A methionine in a surface loop, flanked by a glycine and a proline, lay at the centre of the site on the target, a metal-binding protein from Roseobacteraceae. A helical minibinder of 69 residues was varied against this surface. All structures and binding outcomes described here were computed, not measured.

Target sequence: MHKRHFLIATASFLVVRPALAAGTSTLKVAKSPTCGCCTAWVEQMREAGFAVDTQDVDQDTLYALKDRLGITPDLEGCHTATIGDYFIEGHVPAEDIRRLLANATEARGIAVPGMPMGSPGMDMGGAREAYDVVLVLKDGSTQVFARHS

Starting binder sequence: DLEEWFDYTYDWNKRMIKHSKRMSKKTKKRAMKEADKIYRGAKKYMNSPKIMKVFEKMLRLEKEQLRLA

The predicted pose of the binder on its target:
Amino acid sequence: MHKRHFLIATASFLVVRPALAAGTSTLKVAKSPTCGCCTAWVEQMREAGFAVDTQDVDQDTLYALKDRLGITPDLEGCHTATIGDYFIEGHVPAEDIRRLLANATEARGIAVPGMPMGSPGMDMGGAREAYDVVLVLKDGSTQVFARHS
Amino acid sequence: DLEEWFDYTYDWNKRMIKHSKRMSKKTKKRAMKEADKIYRGAKKYMNSPKIMKVFEKMLRLEKEQLRLA
Repeated sequence: MHKRHFLIATASFLVVRPALAAGTSTLKVAKSPTCGCCTAWVEQMREAGFAVDTQDVDQDTLYALKDRLGITPDLEGCHTATIGDYFIEGHVPAEDIRRLLANATEARGIAVPGMPMGSPGMDMGGAREAYDVVLVLKDGSTQVFARHS
Repeated sequence: DLEEWFDYTYDWNKRMIKHSKRMSKKTKKRAMKEADKIYRGAKKYMNSPKIMKVFEKMLRLEKEQLRLA
């Protein structure tokens, strides 16, 4: 075994820094053209430092995208985003997207089902509900990724 | 806005009912009637103090549909 091969592996490991994850991926958002809360979520993601591209699509196109990504009806939010190989479904907080990317968690994506009051983009005059961010694994099973209250 | 939330949540509950694998046809029919009733309440009481009771009913329906999905 050669000690110089260790340096190559170490260099590759050390070069993969958060800056690469932070600077190379764009949130690609499919939404209805009339969704006000979707637009509010997009603005919050831009304020949090994400590059965001939006595309207005009809509802049938949006449902077809959800099916293709493996997003079942119980996980659906009002808009669907992707970043890298992950889906980001619904009103997901920016910190949870960052944690997903930083950990390179092996998953299909994360979701906030529905439109919980008080989630990002859902400020409805102070009304709030508790909600979870759901991690969707490669086999389609789910677990809690984050709890918000 | 709150009306947008109710409209989306109504459509989403109907999708979960339609696609449920655990609900019988009779149960789906009953669930659809309940969703429609709550939605009509939302439209009727949008500017009334009663809207918070309608909101609570919709959240309970949402939780029930998620449990059955």

In the starting model, the binder's first helix laid W5, Y8 and W12 along the target loop bearing that methionine, M115. Its third helix reached target M117, E129 and D74.

## Step 1: D1→T and Y8→P

The binder bearing D1→T and Y8→P was predicted to engage the target far less tightly than the starting design, which remained the running best. Binder D1 had only grazed target M124, whereas Y8 had rested against target G77, C78, G114 and M115 and hydrogen-bonded to the backbone of E76 and G77. The variant could not be placed reliably. Proline removes the ring and disrupts helices, making it the likelier cause, although this step did not separate the changes.

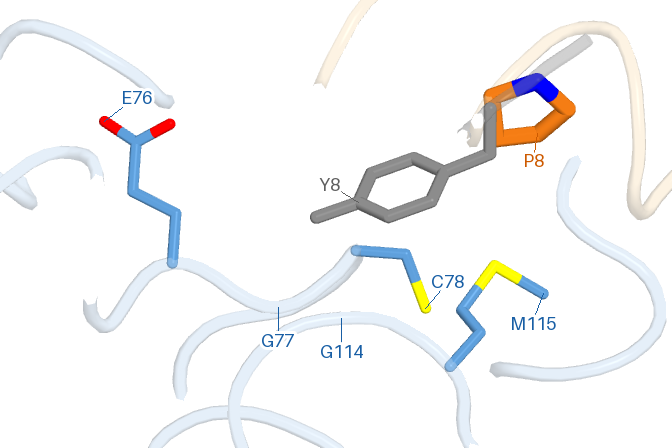
Y8→P overlaid on the earlier pose near target E76, G77, C78, G114 and M115, with the old side chain gray, the new one orange and target residues blue. Here and below, any dashes link polar atoms that lie close in one sampled model; the text counts only contacts that most of the models share.

## Step 2: E62→K

With E62→K, predicted binding improved on the running best, and the change was kept. In the third helix, binder E62 had held its negative charge close to target E129. Lysine formed a salt bridge there, plausibly turning repulsion into attraction. Binder W5 also gained a hydrogen bond to E129, while W12 and R15 settled against target D74 and E76, respectively.

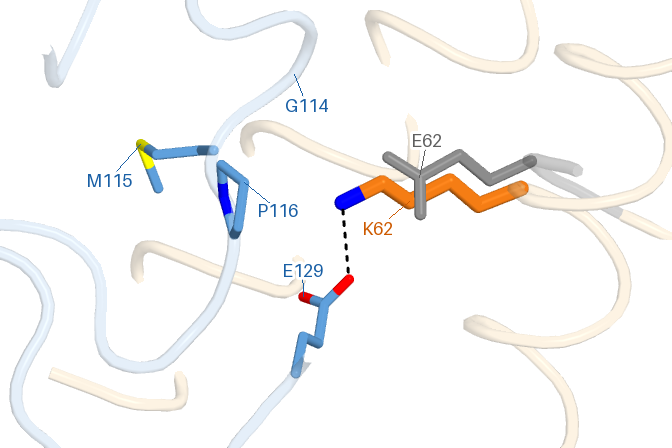
E62→K with target G114, M115, P116 and E129.

## Step 3: Y8→F

Against the running best, Y8→F was predicted to make a better binder, and it was carried forward. Phenylalanine preserved the packing against target G77, C78, G114 and M115 but gave up the hydroxyl's backbone hydrogen bonds. The packing just gained by binder W12 and R15 also lapsed. These losses do not explain the improvement; perhaps the hydroxyl's bonds had never repaid the cost of removing it from water.

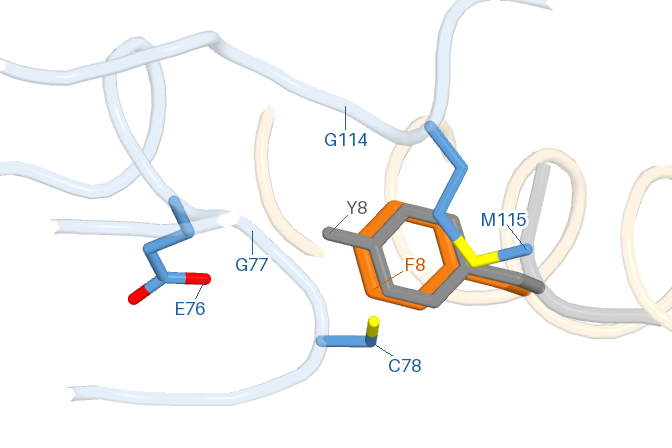
Y8→F with target E76, G77, C78, G114 and M115.

## Step 4: E4→W

Computed binding by the E4→W variant trailed that of the running best. Binder E4, early in the first helix, had hydrogen-bonded to the backbone of target G36 and C37. Tryptophan instead bonded to the backbone of target T34 and lay against T34, C35, C78 and M115. G36 and C37 begin a helix, where exposed amide groups suit a well-placed carboxylate, and the added packing apparently could not replace that arrangement.

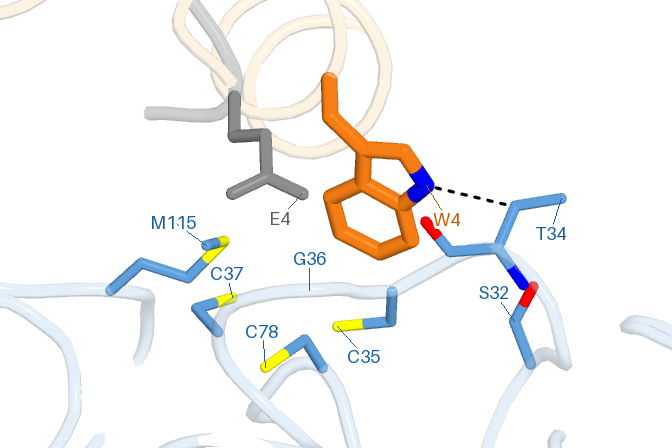
E4→W with target T34, C35, G36, C37, C78 and M115.

## Step 5: L2→Y and E4→K

The binder carrying L2→Y and E4→K was expected to hold the target far less tightly than the running best. Tyrosine packed against target M117 and M124, where leucine had merely brushed M117. Lysine lost the bonds to target G36 and C37 and scarcely reached T34. A positive charge is a poor match for the start of a helix, but the tyrosine's share in the result remained unknown.

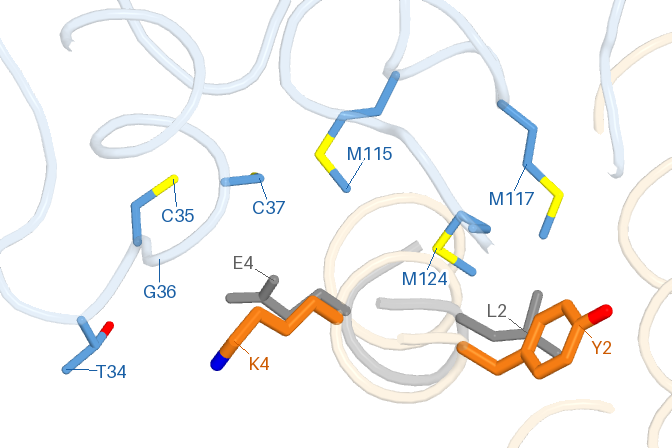
E4→K and L2→Y with target T34, G36, C37, M117 and M124.

## Step 6: E4→H

With E4→H, predicted binding weakened relative to the running best. Histidine lay against target C35, C78 and M115 without bonding to G36 or C37. Binder W5 also lost its packing against target M122, and L59 against E129. As with tryptophan, a ring seemed a poor exchange for glutamate's polar contacts, and E4 stayed.

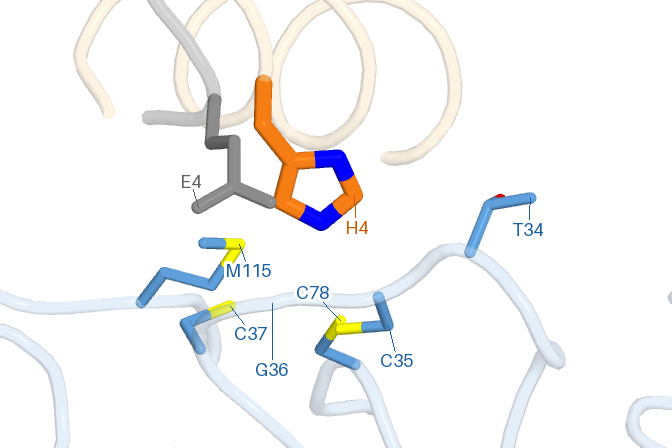
E4→H with target C35, G36, C37, C78 and M115.

## Step 7: R15→Y

Compared with the running best, R15→Y was predicted to leave a far poorer binder. From the first helix, R15 had leaned on target Y63 and formed a salt bridge with E76. No dependable pose emerged for the variant. Tyrosine can pack but carries no positive charge, so loss of the ion pair was a reasonable explanation.

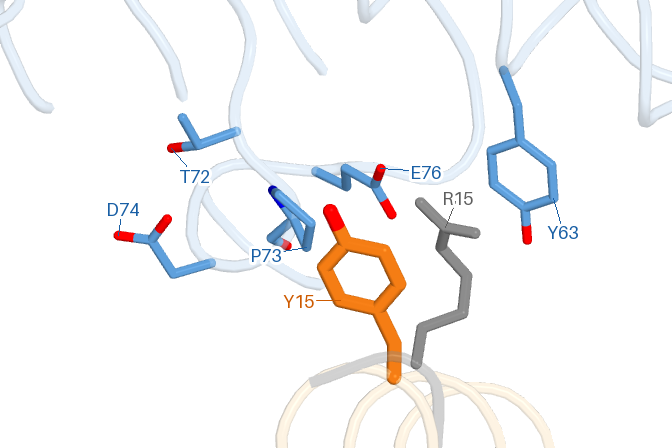
R15→Y overlaid on the earlier pose near target Y63, P73, D74 and E76.

## Step 8: L59→K

Modelled binding by the L59→K variant surpassed that of the running best, which it replaced. Both side chains at this third-helix position packed against target E129, and binder W5 and F55 now did so too. Lysine made no salt bridge in this model, but a positive charge near the glutamate may still have helped.

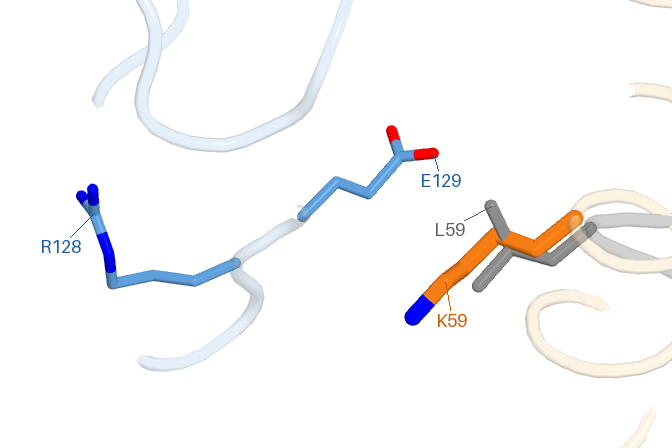
L59→K with target R128 and E129.

## Step 9: F55→Y and K62→E

The binder bearing F55→Y and K62→E was predicted to engage the target more tightly than the running best, and both changes were kept. In the third helix, Y55 stayed against target M117 and exchanged packing on E129 for a hydrogen bond. Restoring binder E62 put a like charge beside E129 again, but K59 took over the salt bridge.

Elsewhere, binder W5 lost contact with target M122 and E129, while R15 gained packing against target E76, and M16 against P73. The new partners for E129 may have outweighed the repulsion, though neither change could be credited alone.

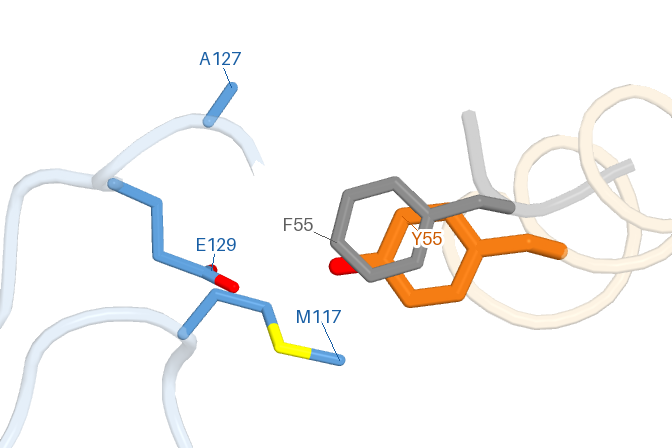
F55→Y with target M117, A127 and E129.

## Step 10: L2→K

With L2→K, predicted binding was essentially unchanged, and the running best stood. Binder L2 had only skimmed target M117 and M124, and lysine found no lasting partner. Although binder Y55 lost its packing against M117, position 2 appeared to contribute little.

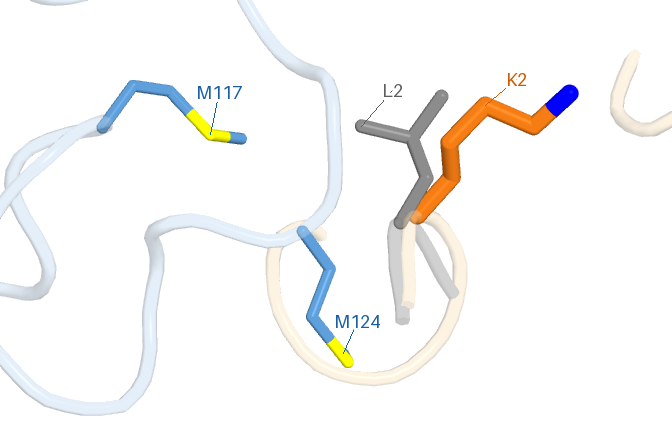
L2→K with target M117 and M124.

## Step 11: M16→E

Against the running best, M16→E was predicted to give a much poorer binder. M16, in the first helix, had rested on target P73 and D74, and the variant yielded no trustworthy pose. Glutamate presumably replaced a nonpolar contact with a charge that D74 repelled.

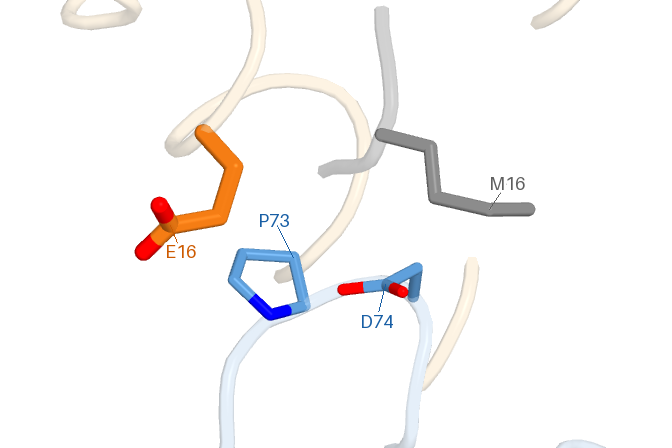
M16→E overlaid on the earlier pose near target P73 and D74.

## Step 12: F8→P

Computed binding by the F8→P variant fell far behind that of the running best. The binder's ring had covered target G77, C78, G114 and M115, and with proline the placement became uncertain. Here proline was isolated, supporting the reading of step 1. Glycines leave backbone exposed for a flat ring to lie on, and proline probably both removed that contact and distorted the binder's helix.

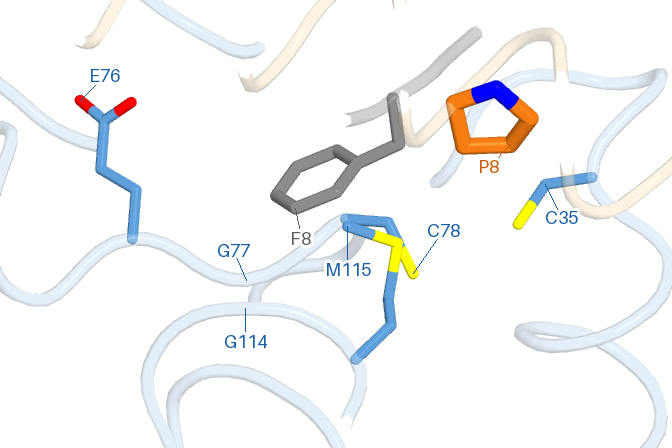
F8→P with target G77, C78, G114 and M115.

## Step 13: D1→W

The binder carrying D1→W was expected to engage the target about as tightly as the running best, and the change was not kept. At the binder's amino terminus, aspartate had hardly reached target M124, whereas tryptophan lay against G36, C37 and M124. The extra contact brought no evident benefit, possibly because a chain end is costly to immobilize.

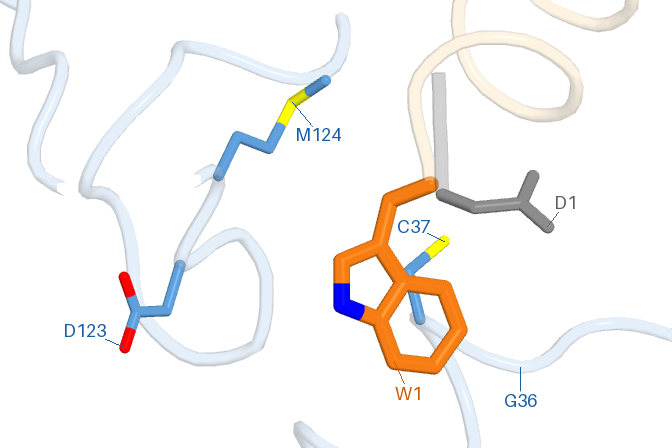
D1→W with target G36, C37, D123 and M124.

## Step 14: Q65→I

With Q65→I, predicted binding stayed about level, so the running best was retained. Neither side chain at this third-helix position made persistent contact with the target, which fitted the neutral result. Binder A69 lost its packing against target D74 without apparent cost.

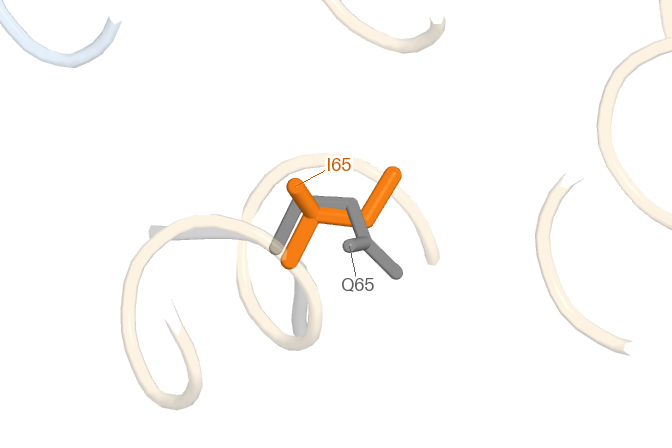
Q65→I, with no target residue near enough to be drawn.

## Step 15: E4→D and A69→S

Relative to the running best, E4→D with A69→S was predicted to leave a far poorer binder. Aspartate kept the backbone bonds to target G36 and C37, and binder W5 regained target M122. At the binder's carboxyl terminus, serine only grazed target D74, where alanine had packed. The contacts did not explain so large a loss. The shorter acid may have strained the fit, but neither change was tested alone.

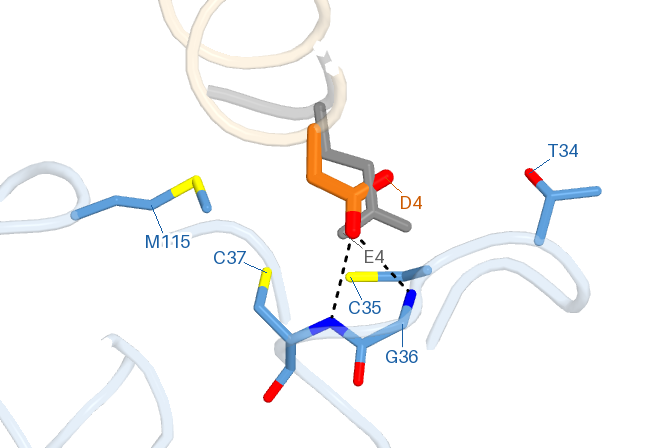
E4→D with target T34, C35, G36, C37 and M115.

## Step 16: W5→N

Modelled binding by the W5→N variant trailed the running best by a wide margin. Binder W5 had hydrogen-bonded to the backbone of target M115 and packed against M115 and M117. Asparagine retained only the packing against M115. Methionines pair well with aromatic rings, and a small polar amide probably covered them too poorly.

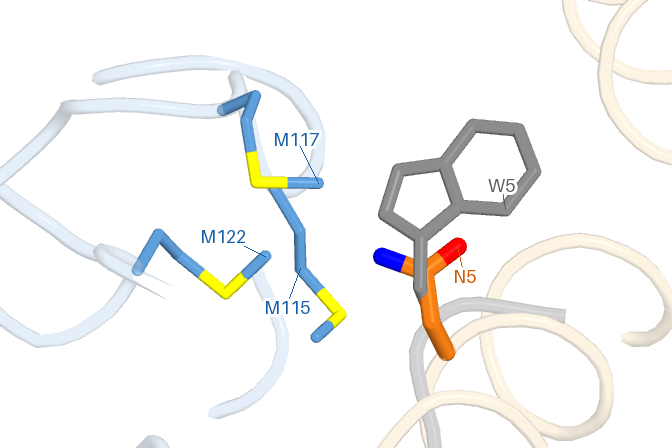
W5→N with target M115, M117 and M122.

## Step 17: W5→Y

The binder bearing W5→Y was predicted to engage the target about as tightly as the running best, and W5 stayed. Tyrosine made only glancing contact with target M115, losing tryptophan's hydrogen bond and packing. The contacts did not account for this tolerance, although the contrast with asparagine suggested that aromatic bulk mattered more than the bond.

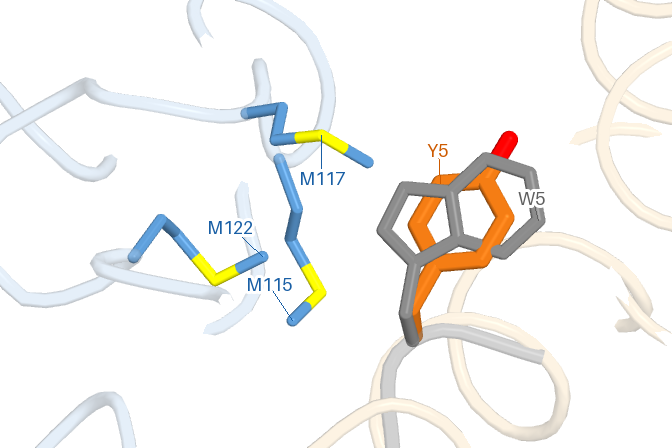
W5→Y with target M115, M117 and M122.

## The overall best

The best design came from step 9 and differed from the start by Y8→F, F55→Y and L59→K. It was predicted to bind far better than the starting design, with a confidently modelled interface.

Final binder sequence: DLEEWFDFTYDWNKRMIKHSKRMSKKTKKRAMKEADKIYRGAKKYMNSPKIMKVYEKMKRLEKEQLRLA

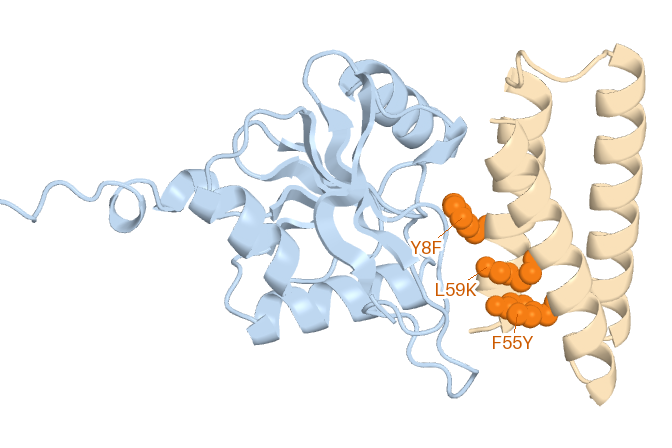
The final complex, with the target pale blue, the binder pale orange and the side chains that differ from the start as orange spheres.

## What the target wanted

The predictions favored an unbroken first helix with a large aromatic residue at binder position 5 and phenylalanine at 8, both beside target M115. Around them, they favored glutamate at 4 for the backbone of target G36 and C37, arginine at 15 for Y63 and E76, and methionine at 16 for P73 and D74. In the third helix, the best combination offered target E129 a hydrogen bond from Y55 and a positive charge from K59. Binder W12, H19 and L66 also made contact but were never varied.

Positions 1, 2 and 65 tolerated the single changes tried. The predictions disfavored proline at 8, a small polar residue at 5, tyrosine at 15, an acid at 16 and every variant that replaced E4, even those that added packing.